Redesigning a minibinder against a bacterial decarboxylase

The target is 2-oxo-4-hydroxy-4-carboxy-5-ureidoimidazoline decarboxylase from Alphaproteobacteria, possibly a single domain of it. The binding site is a mostly helical patch that mixes nonpolar and charged side chains.

Target sequence: MIADLSRTDFVARFGGVYEHSRWVAEKCFEDGMHHTAVLPSDLAGPMSHLVEAAGPEPQMILLRAHPDLAGKLARSGTLTAESTSEQAGAGLDECTEAEFQEFTALNTAYRKKFGFPYILAVKGRHRTEILENFRKRVPNDMAAEFREALNQVHQIAKLRLTVLDG

Starting binder, 64 residues: GGIEDFESEEEYEAFLKRRKKVLKLLKKRAKKMSEEFAEILKEWLKNAQNLDDVEVIYDMIIEA

The two are predicted to dock like this:
């Protein structure tokens, strides 16, 4: 039962839902928002609410904590377990050299323009579809892209929670 | 990025004036935020394309 978890066990289980942002799970627990949760996916609303209420500086830190899709970390195997599984599911660990070079160029341009990495919930998408999305997002307005990136972070968190549902 | 991207000269002049004021506010409030966040907002402000962009940046400054 989620409501019966200790703080330590709750954070160990749910601390990876938001990338490198254990504070979301910690605050969820400390505020007692987990008491009515039956399944891990019931935490999606409470956790997204905490992120939205935190304001733009913690939100920017959260965005910047994400790895590049198909970046050097993915090829070197240094991603978190969650990110590794998600990228492998999209075939991002199997990029051709040409695909890898294009992702590298897009990641560089995107980071330079927006100040945070390109973020997409990749479940159900192949890397060619991801490249098409990426090309379309680079020209977006910066404020609109900040909102889109946060929405994608919330979708990633929801999918990670759904995996934990079992 | 210039006057051509606006519906009127008045709208363009309002954009320039507002962007300048928001940049001054950002510099004044930079101590209340991380150096990294302040630098990102400064770059965004330089690249803002319209009043809506500037107002979103303003909101981020006052919420920091």
């Amino acid at each position: 039962m989620i409501a019966d978890l200790s703080r330590t066990d709750f954070v160990a289980r749910f601390g990876g839902v938001y990338e490198h942002s254990r504070w979301v799970a910690e605050k969820c627990f400390e505020d007692g928002m987990h008491h009515t949760a039956v399944l891990p996916s019931d935490l999606a609303g409470p956790m997204s609410h905490l992120v939205e209420a935190a304001g733009p500086e913690p939100q920017m830190i959260l965005l910047r904590a994400h790895p590049d899709l198909a970046g050097k970390l993915a090829r070197s195997g240094t991603l978190t377990a969650e990110s590794t599984s998600e990228q492998a599911g999209a075939g991002l660990d199997e990029c051709t050299e040409a695909e890898f070079q294009e992702f590298t160029a897009l990641n560089t341009a995107y980071r330079k323009k927006f100040g945070f990495p390109y973020i997409l919930a990749v479940k159900g998408r192949h890397r060619t579809e991801i490249l098409e999305n990426f090309r379309k997002r680079v020209p977006n307005d910066m404020a609109a892209e900040f909102r889109e990136a946060l929405n994608q972070v919330h979708q990633i968190a929801k999918l990670r929670l759904t995996v934990l549902d079992g | 990025g210039g006057i051509e991207d606006f519906e009127s000269e008045e709208e363009y002049e309002a954009f320039l004036k507002r962007r300048k004021k928001v940049l001054k506010l950002l510099k004044k409030r930079a101590k209340k935020m991380s150096e990294e966040f302040a630098e990102i907002l400064k770059e965004w402000l330089k690249n803002a394309q319209n009043l809506d962009d500037v107002e979103v940046i303003y909101d981020m400054i006052i919420e920091a």

All structures and binding changes described here are computational predictions rather than observations. Each candidate is built on the best design so far, the baseline, and compared with it. Swaps are always in the binder, and both chains start with a methionine at position 60.

Candidate 1. Ser34→Ala removes a hydroxyl from a binder loop, where the serine hydrogen-bonds to target Glu57 through both side chain and backbone. For binding, the swap is predicted to be detrimental. The variant has no reliable docked position, which suggests that the hydroxyl helps anchor this loop.

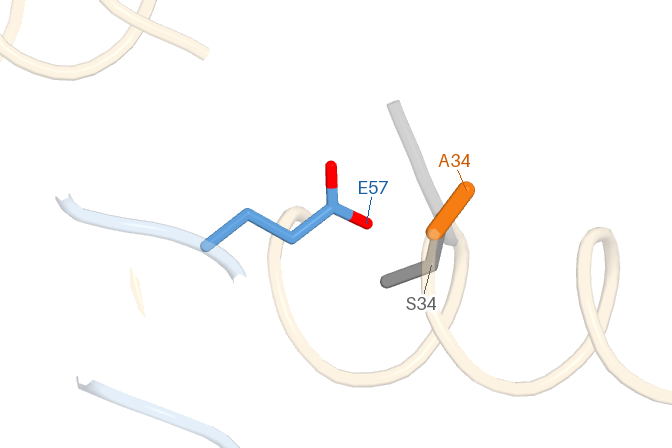
Ser34→Ala beside target Glu57, with the old side chain gray, the new one orange and the target blue. Throughout, dashed lines are the polar contacts of just the one model drawn; the text follows the consensus of the predictions, so the two can differ.

Candidate 2. Glu13→Lys reverses a charge in the first helix, at a residue with no steady target contact. Judged against the baseline, the modelled hold is neither firmer nor looser. Lysine makes no lasting contact either, so this charge probably matters little. The swap is not kept.

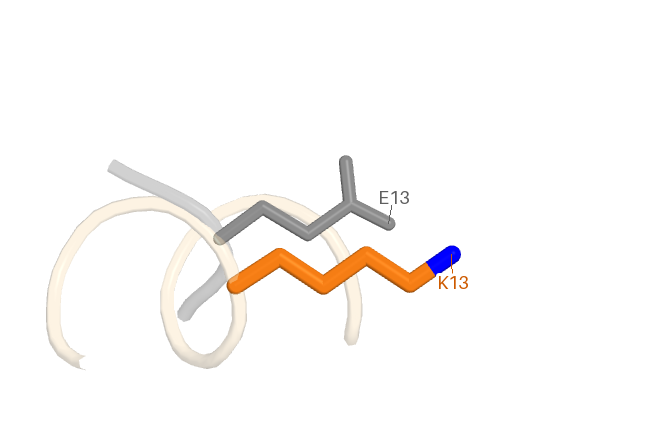
Glu13→Lys, with no target residue near enough to draw.

Candidate 3. Ser34→Lys comes with Phe37→Asn. The serine bonds to target Glu57, while the phenylalanine, in the second helix, rests against target Pro56, Glu57 and Met60. The predicted verdict is unfavorable, and no dependable complex emerges. The pair gives up both a hydroxyl and a broad nonpolar surface, and either loss could be responsible.

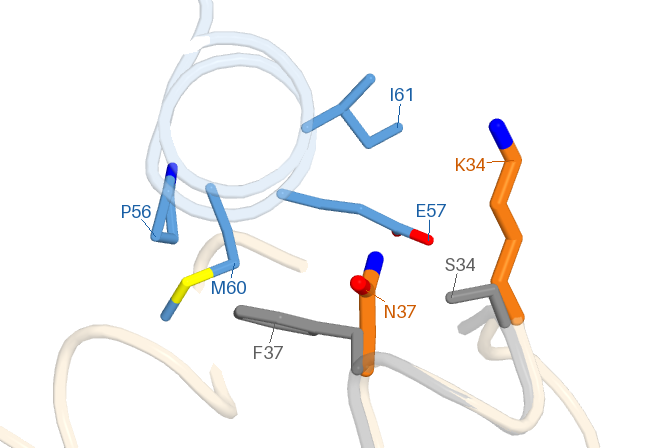
Ser34→Lys and Phe37→Asn overlaid on the earlier design's pose, with target Pro56, Glu57, Met60 and Ile61.

Candidate 4. Asn47→Ile replaces a polar second-helix residue that lies against target Met142. In the model, this disfavors binding and leaves the binder's placement uncertain. Isoleucine might seem a natural neighbor for methionine, and the contacts do not explain the result.

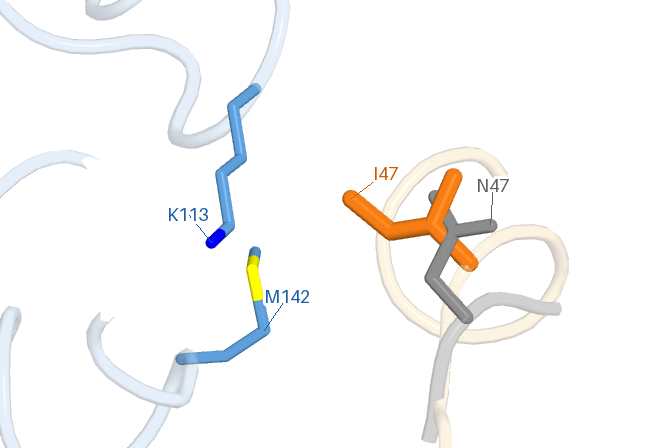
Asn47→Ile with target Lys113 and Met142.

Candidate 5. Met33→Phe puts a ring at a loop position that only grazes target Glu57. This sequence is expected to bind about as tightly as the baseline. Phenylalanine also just brushes Glu57, so its bulk apparently finds little to cover. The starting design remains the baseline.

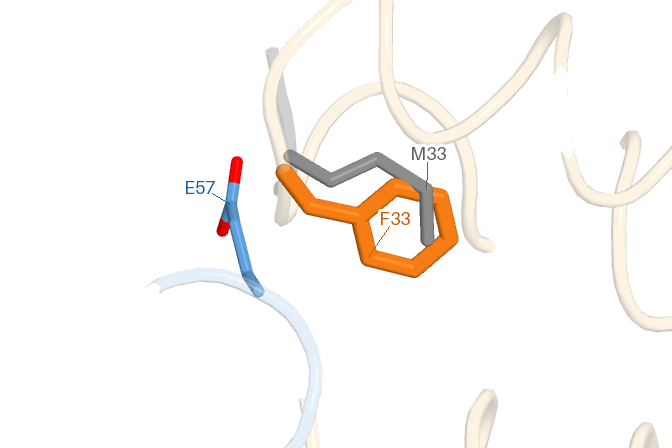
Met33→Phe near target Glu57.

Candidate 6. Met60→Trp enlarges a third-helix residue that sits against target Pro56 and Phe146. The computed interaction is strengthened, and this becomes the baseline. Tryptophan keeps both neighbors and also reaches the target's own Met60, so its wide, flat ring probably covers this nonpolar patch more fully. The gain comes despite lost packing of binder Glu36, Trp44 and Glu63 against target Arg64, Phe116 and Pro56, respectively.

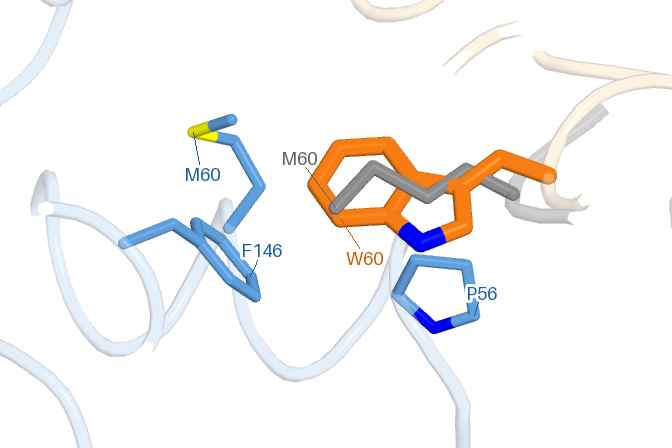
Binder Met60→Trp with target Pro56, Met60 and Phe146.

Candidate 7. Phe37→Arg trades the ring lying on target Pro56, Glu57 and Met60 for a long, positive side chain. The swap is predicted to be highly detrimental, and the binder finds no convincing position. Although arginine could in principle pair with Glu57, the likely need here is a nonpolar face against the proline and methionine.

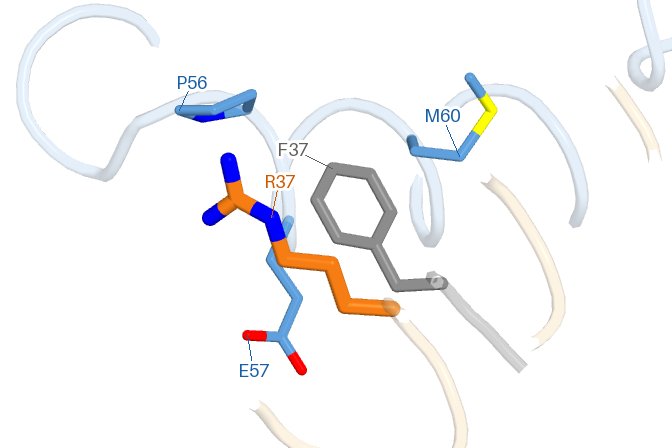
Phe37→Arg with target Pro56, Glu57 and Met60.

Candidate 8. Ile3→Glu and Gln49→Glu add negative charges in loops. Ile3 has no steady partner, and Gln49 skims target Lys113, Pro139, Asn140 and Asp141. The modelled hold is firmer, and both swaps join the baseline. Neither glutamate stays in touch with the target, so the contacts offer no explanation, and neither swap can be credited alone.

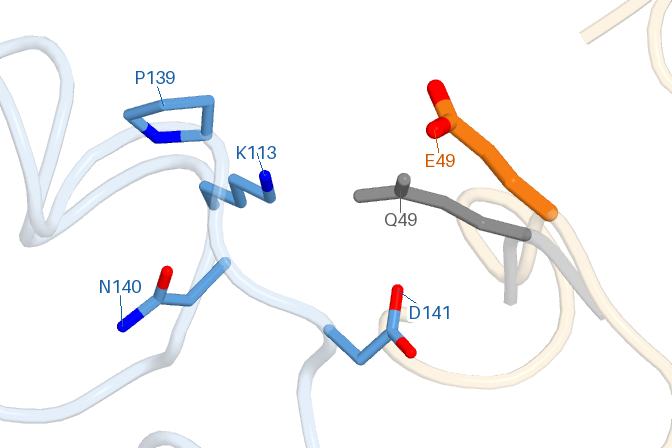
Gln49→Glu with target Lys113, Pro139, Asn140 and Asp141.

Candidate 9. Trp60→Leu shrinks the binder residue that, in the current baseline, covers target Pro56 and Phe146. The predicted verdict is strongly unfavorable, with no reliable docking. Tryptophan has now outperformed both methionine and leucine, which suggests that this patch rewards a large aromatic surface beyond simple hydrophobicity.

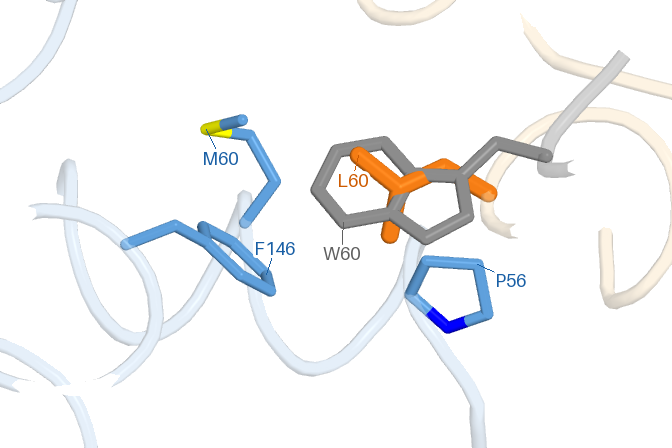
Binder Trp60→Leu with target Pro56, Met60 and Phe146.

Candidate 10. Phe37→Met is paired with Glu63→Lys. Phe37 lies on target Pro56, Glu57 and Met60, while Glu63, in the third helix, has only a glancing contact with Pro56. Together the swaps heavily disfavor modelled binding, and the arrangement of the complex becomes uncertain. Flexible methionine may be a poor substitute for a rigid ring, but the charge reversal could also contribute.

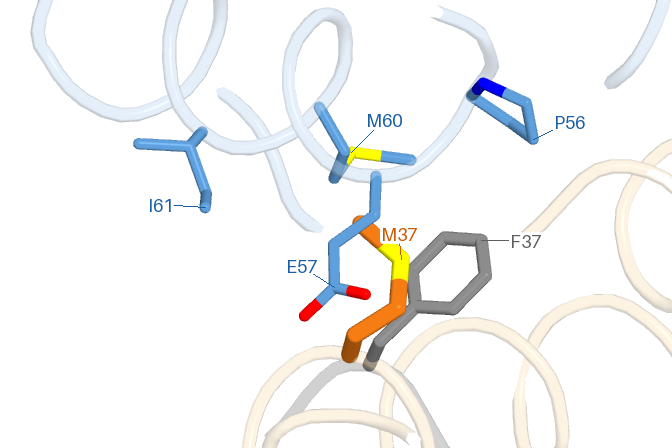
Phe37→Met with target Pro56, Glu57, Met60 and Ile61.

Candidate 11. Phe37→Ile and Glu63→Arg alter the same positions, again replacing the ring on target Pro56, Glu57 and Met60 and the acid beside Pro56. This sequence is expected to bind far more loosely, and it has no well-defined placement. Every replacement of Phe37 so far has fared poorly, consistent with a need for its flat ring, though only arginine was tested alone.

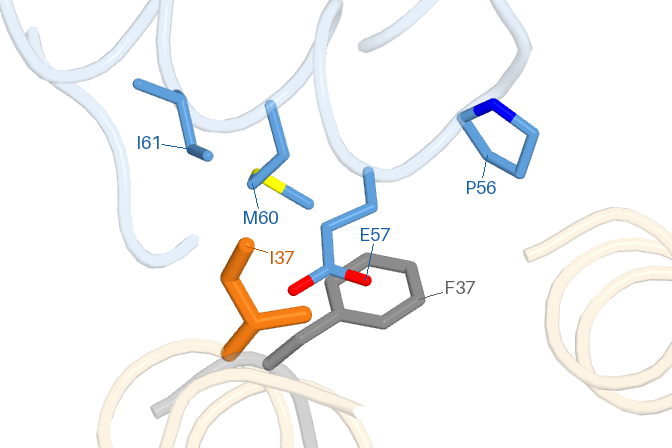
Phe37→Ile with target Pro56, Glu57, Met60 and Ile61.

Candidate 12. Glu36→Ile removes a second-helix carboxylate that forms a salt bridge with target Arg64. The computed interaction is greatly weakened. Isoleucine still lies against Arg64 but cannot pair with its charge, and binder Asp53 loses a hydrogen bond to the backbone of target Met142. Either loss may matter, as may isoleucine's branched shape, which suits a helix less well.

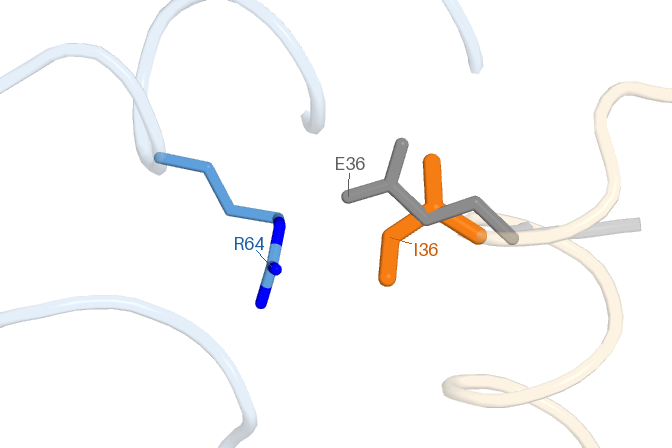
Glu36→Ile beside target Arg64.

Candidate 13. Ala48→Ile enlarges a loop residue that lightly touches target Met142. For binding, the swap is predicted to be neutral, and it is set aside. Isoleucine now rests on Met142, but binder Asn47 ceases to, so one contact seems merely to replace another.

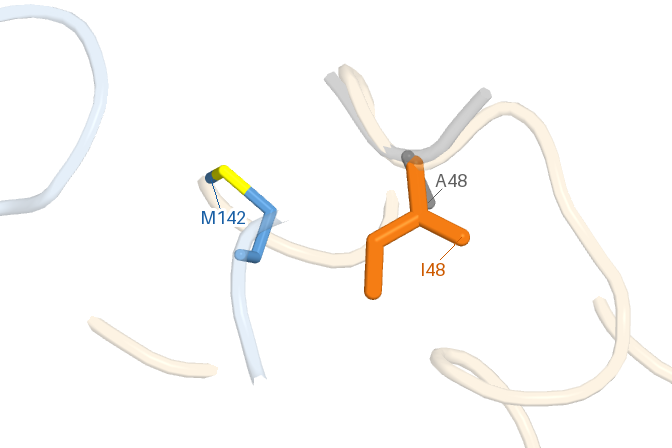
Ala48→Ile beside target Met142.

Candidate 14. Trp44→Leu shrinks a second-helix residue that contacts target Met60, Met142 and Phe146 and hydrogen-bonds to the backbone of target Phe114. The modelled hold is firmer, making this the baseline. Leucine lies against Phe114, and other contacts shift. Binder Glu36 gives up its Arg64 salt bridge and meets target Ile61, binder Asn47 moves from target Met142 to Lys112, and binder Val56 reaches Met142. Binder Asn50 loses a hydrogen bond to target Asp141. The smaller side chain may let the helices settle into a better overall fit. That salt bridge is evidently dispensable in this arrangement.

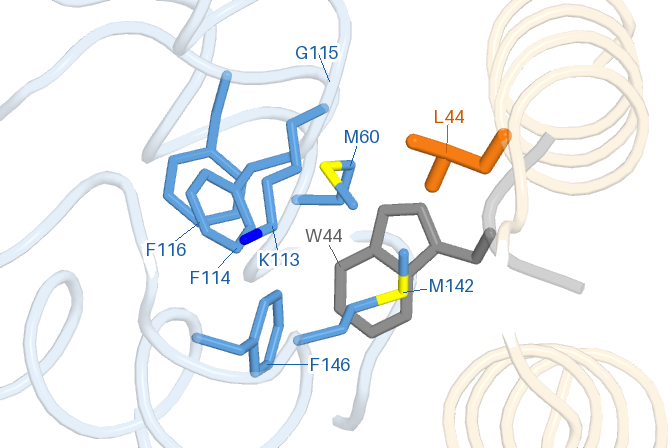
Trp44→Leu with target Met60, Lys113, Phe114, Gly115, Phe116, Met142 and Phe146.

Candidate 15. Ser34→Tyr and Val56→Leu both add bulk. Ser34 bonds to target Glu57, and Val56, in the third helix, sits against target Met142 and Ala143. The predicted verdict is strongly unfavorable, and no trustworthy complex forms. Tyrosine probably cannot reproduce serine's short-range bond, and leucine may crowd its neighbors, but the effects cannot be separated.

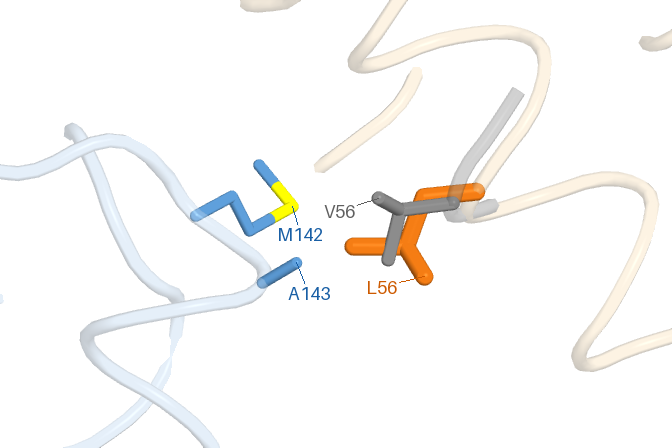
Val56→Leu with target Met142 and Ala143.

Candidate 16. Ser34→Lys is combined with Glu36→Asn, changing the serine bonded to target Glu57 and the glutamate now resting on target Ile61. In the model, the pair disfavors binding. Lysine keeps the backbone hydrogen bond and leans on Glu57 but loses the side-chain bond, while the shorter asparagine scarcely reaches Ile61. Either change could account for the decline.

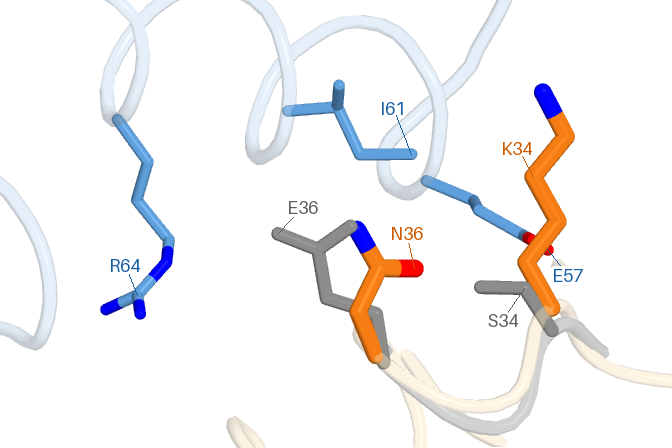
Ser34→Lys and Glu36→Asn with target Glu57, Ile61 and Arg64.

The best design overall is candidate 14, which carries Ile3→Glu, Trp44→Leu, Gln49→Glu and Met60→Trp. It is predicted to bind far better than the start, and its interface is modelled with confidence.

Final sequence: GGEEDFESEEEYEAFLKRRKKVLKLLKKRAKKMSEEFAEILKELLKNAENLDDVEVIYDWIIEA

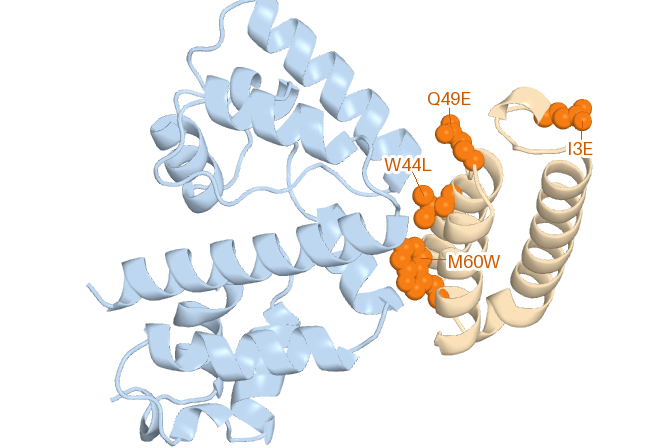
The final complex, with the target pale blue, the binder pale orange and the side chains that differ from the start as orange spheres.

The predictions favor aromatic cover for the target's nonpolar patch: binder Phe37 on target Pro56, Glu57 and Met60, and binder Trp60 on target Pro56, Met60, Met142 and Phe146. At binder position 44, beside target Phe114, they prefer the smaller leucine to tryptophan. Binder Ile40 adds packing against target Met60 and Arg64, while binder Val56 and Ile57 meet target Met142, though none of these was tested alone.

Around this core, the predictions favor keeping polar binder residues: Ser34 bonded to target Glu57, Glu36 against target Ile61, and Asn47 against target Lys112. Binder Asp53, never varied, bonds to the backbone of target Met142. The glutamates at binder positions 3 and 49 are supported only as a pair. The changes to avoid are replacing Ser34, removing the rings at 37 or 60, and putting isoleucine at 36 or 47, while extra bulk at 33 or 48 brings no predicted gain.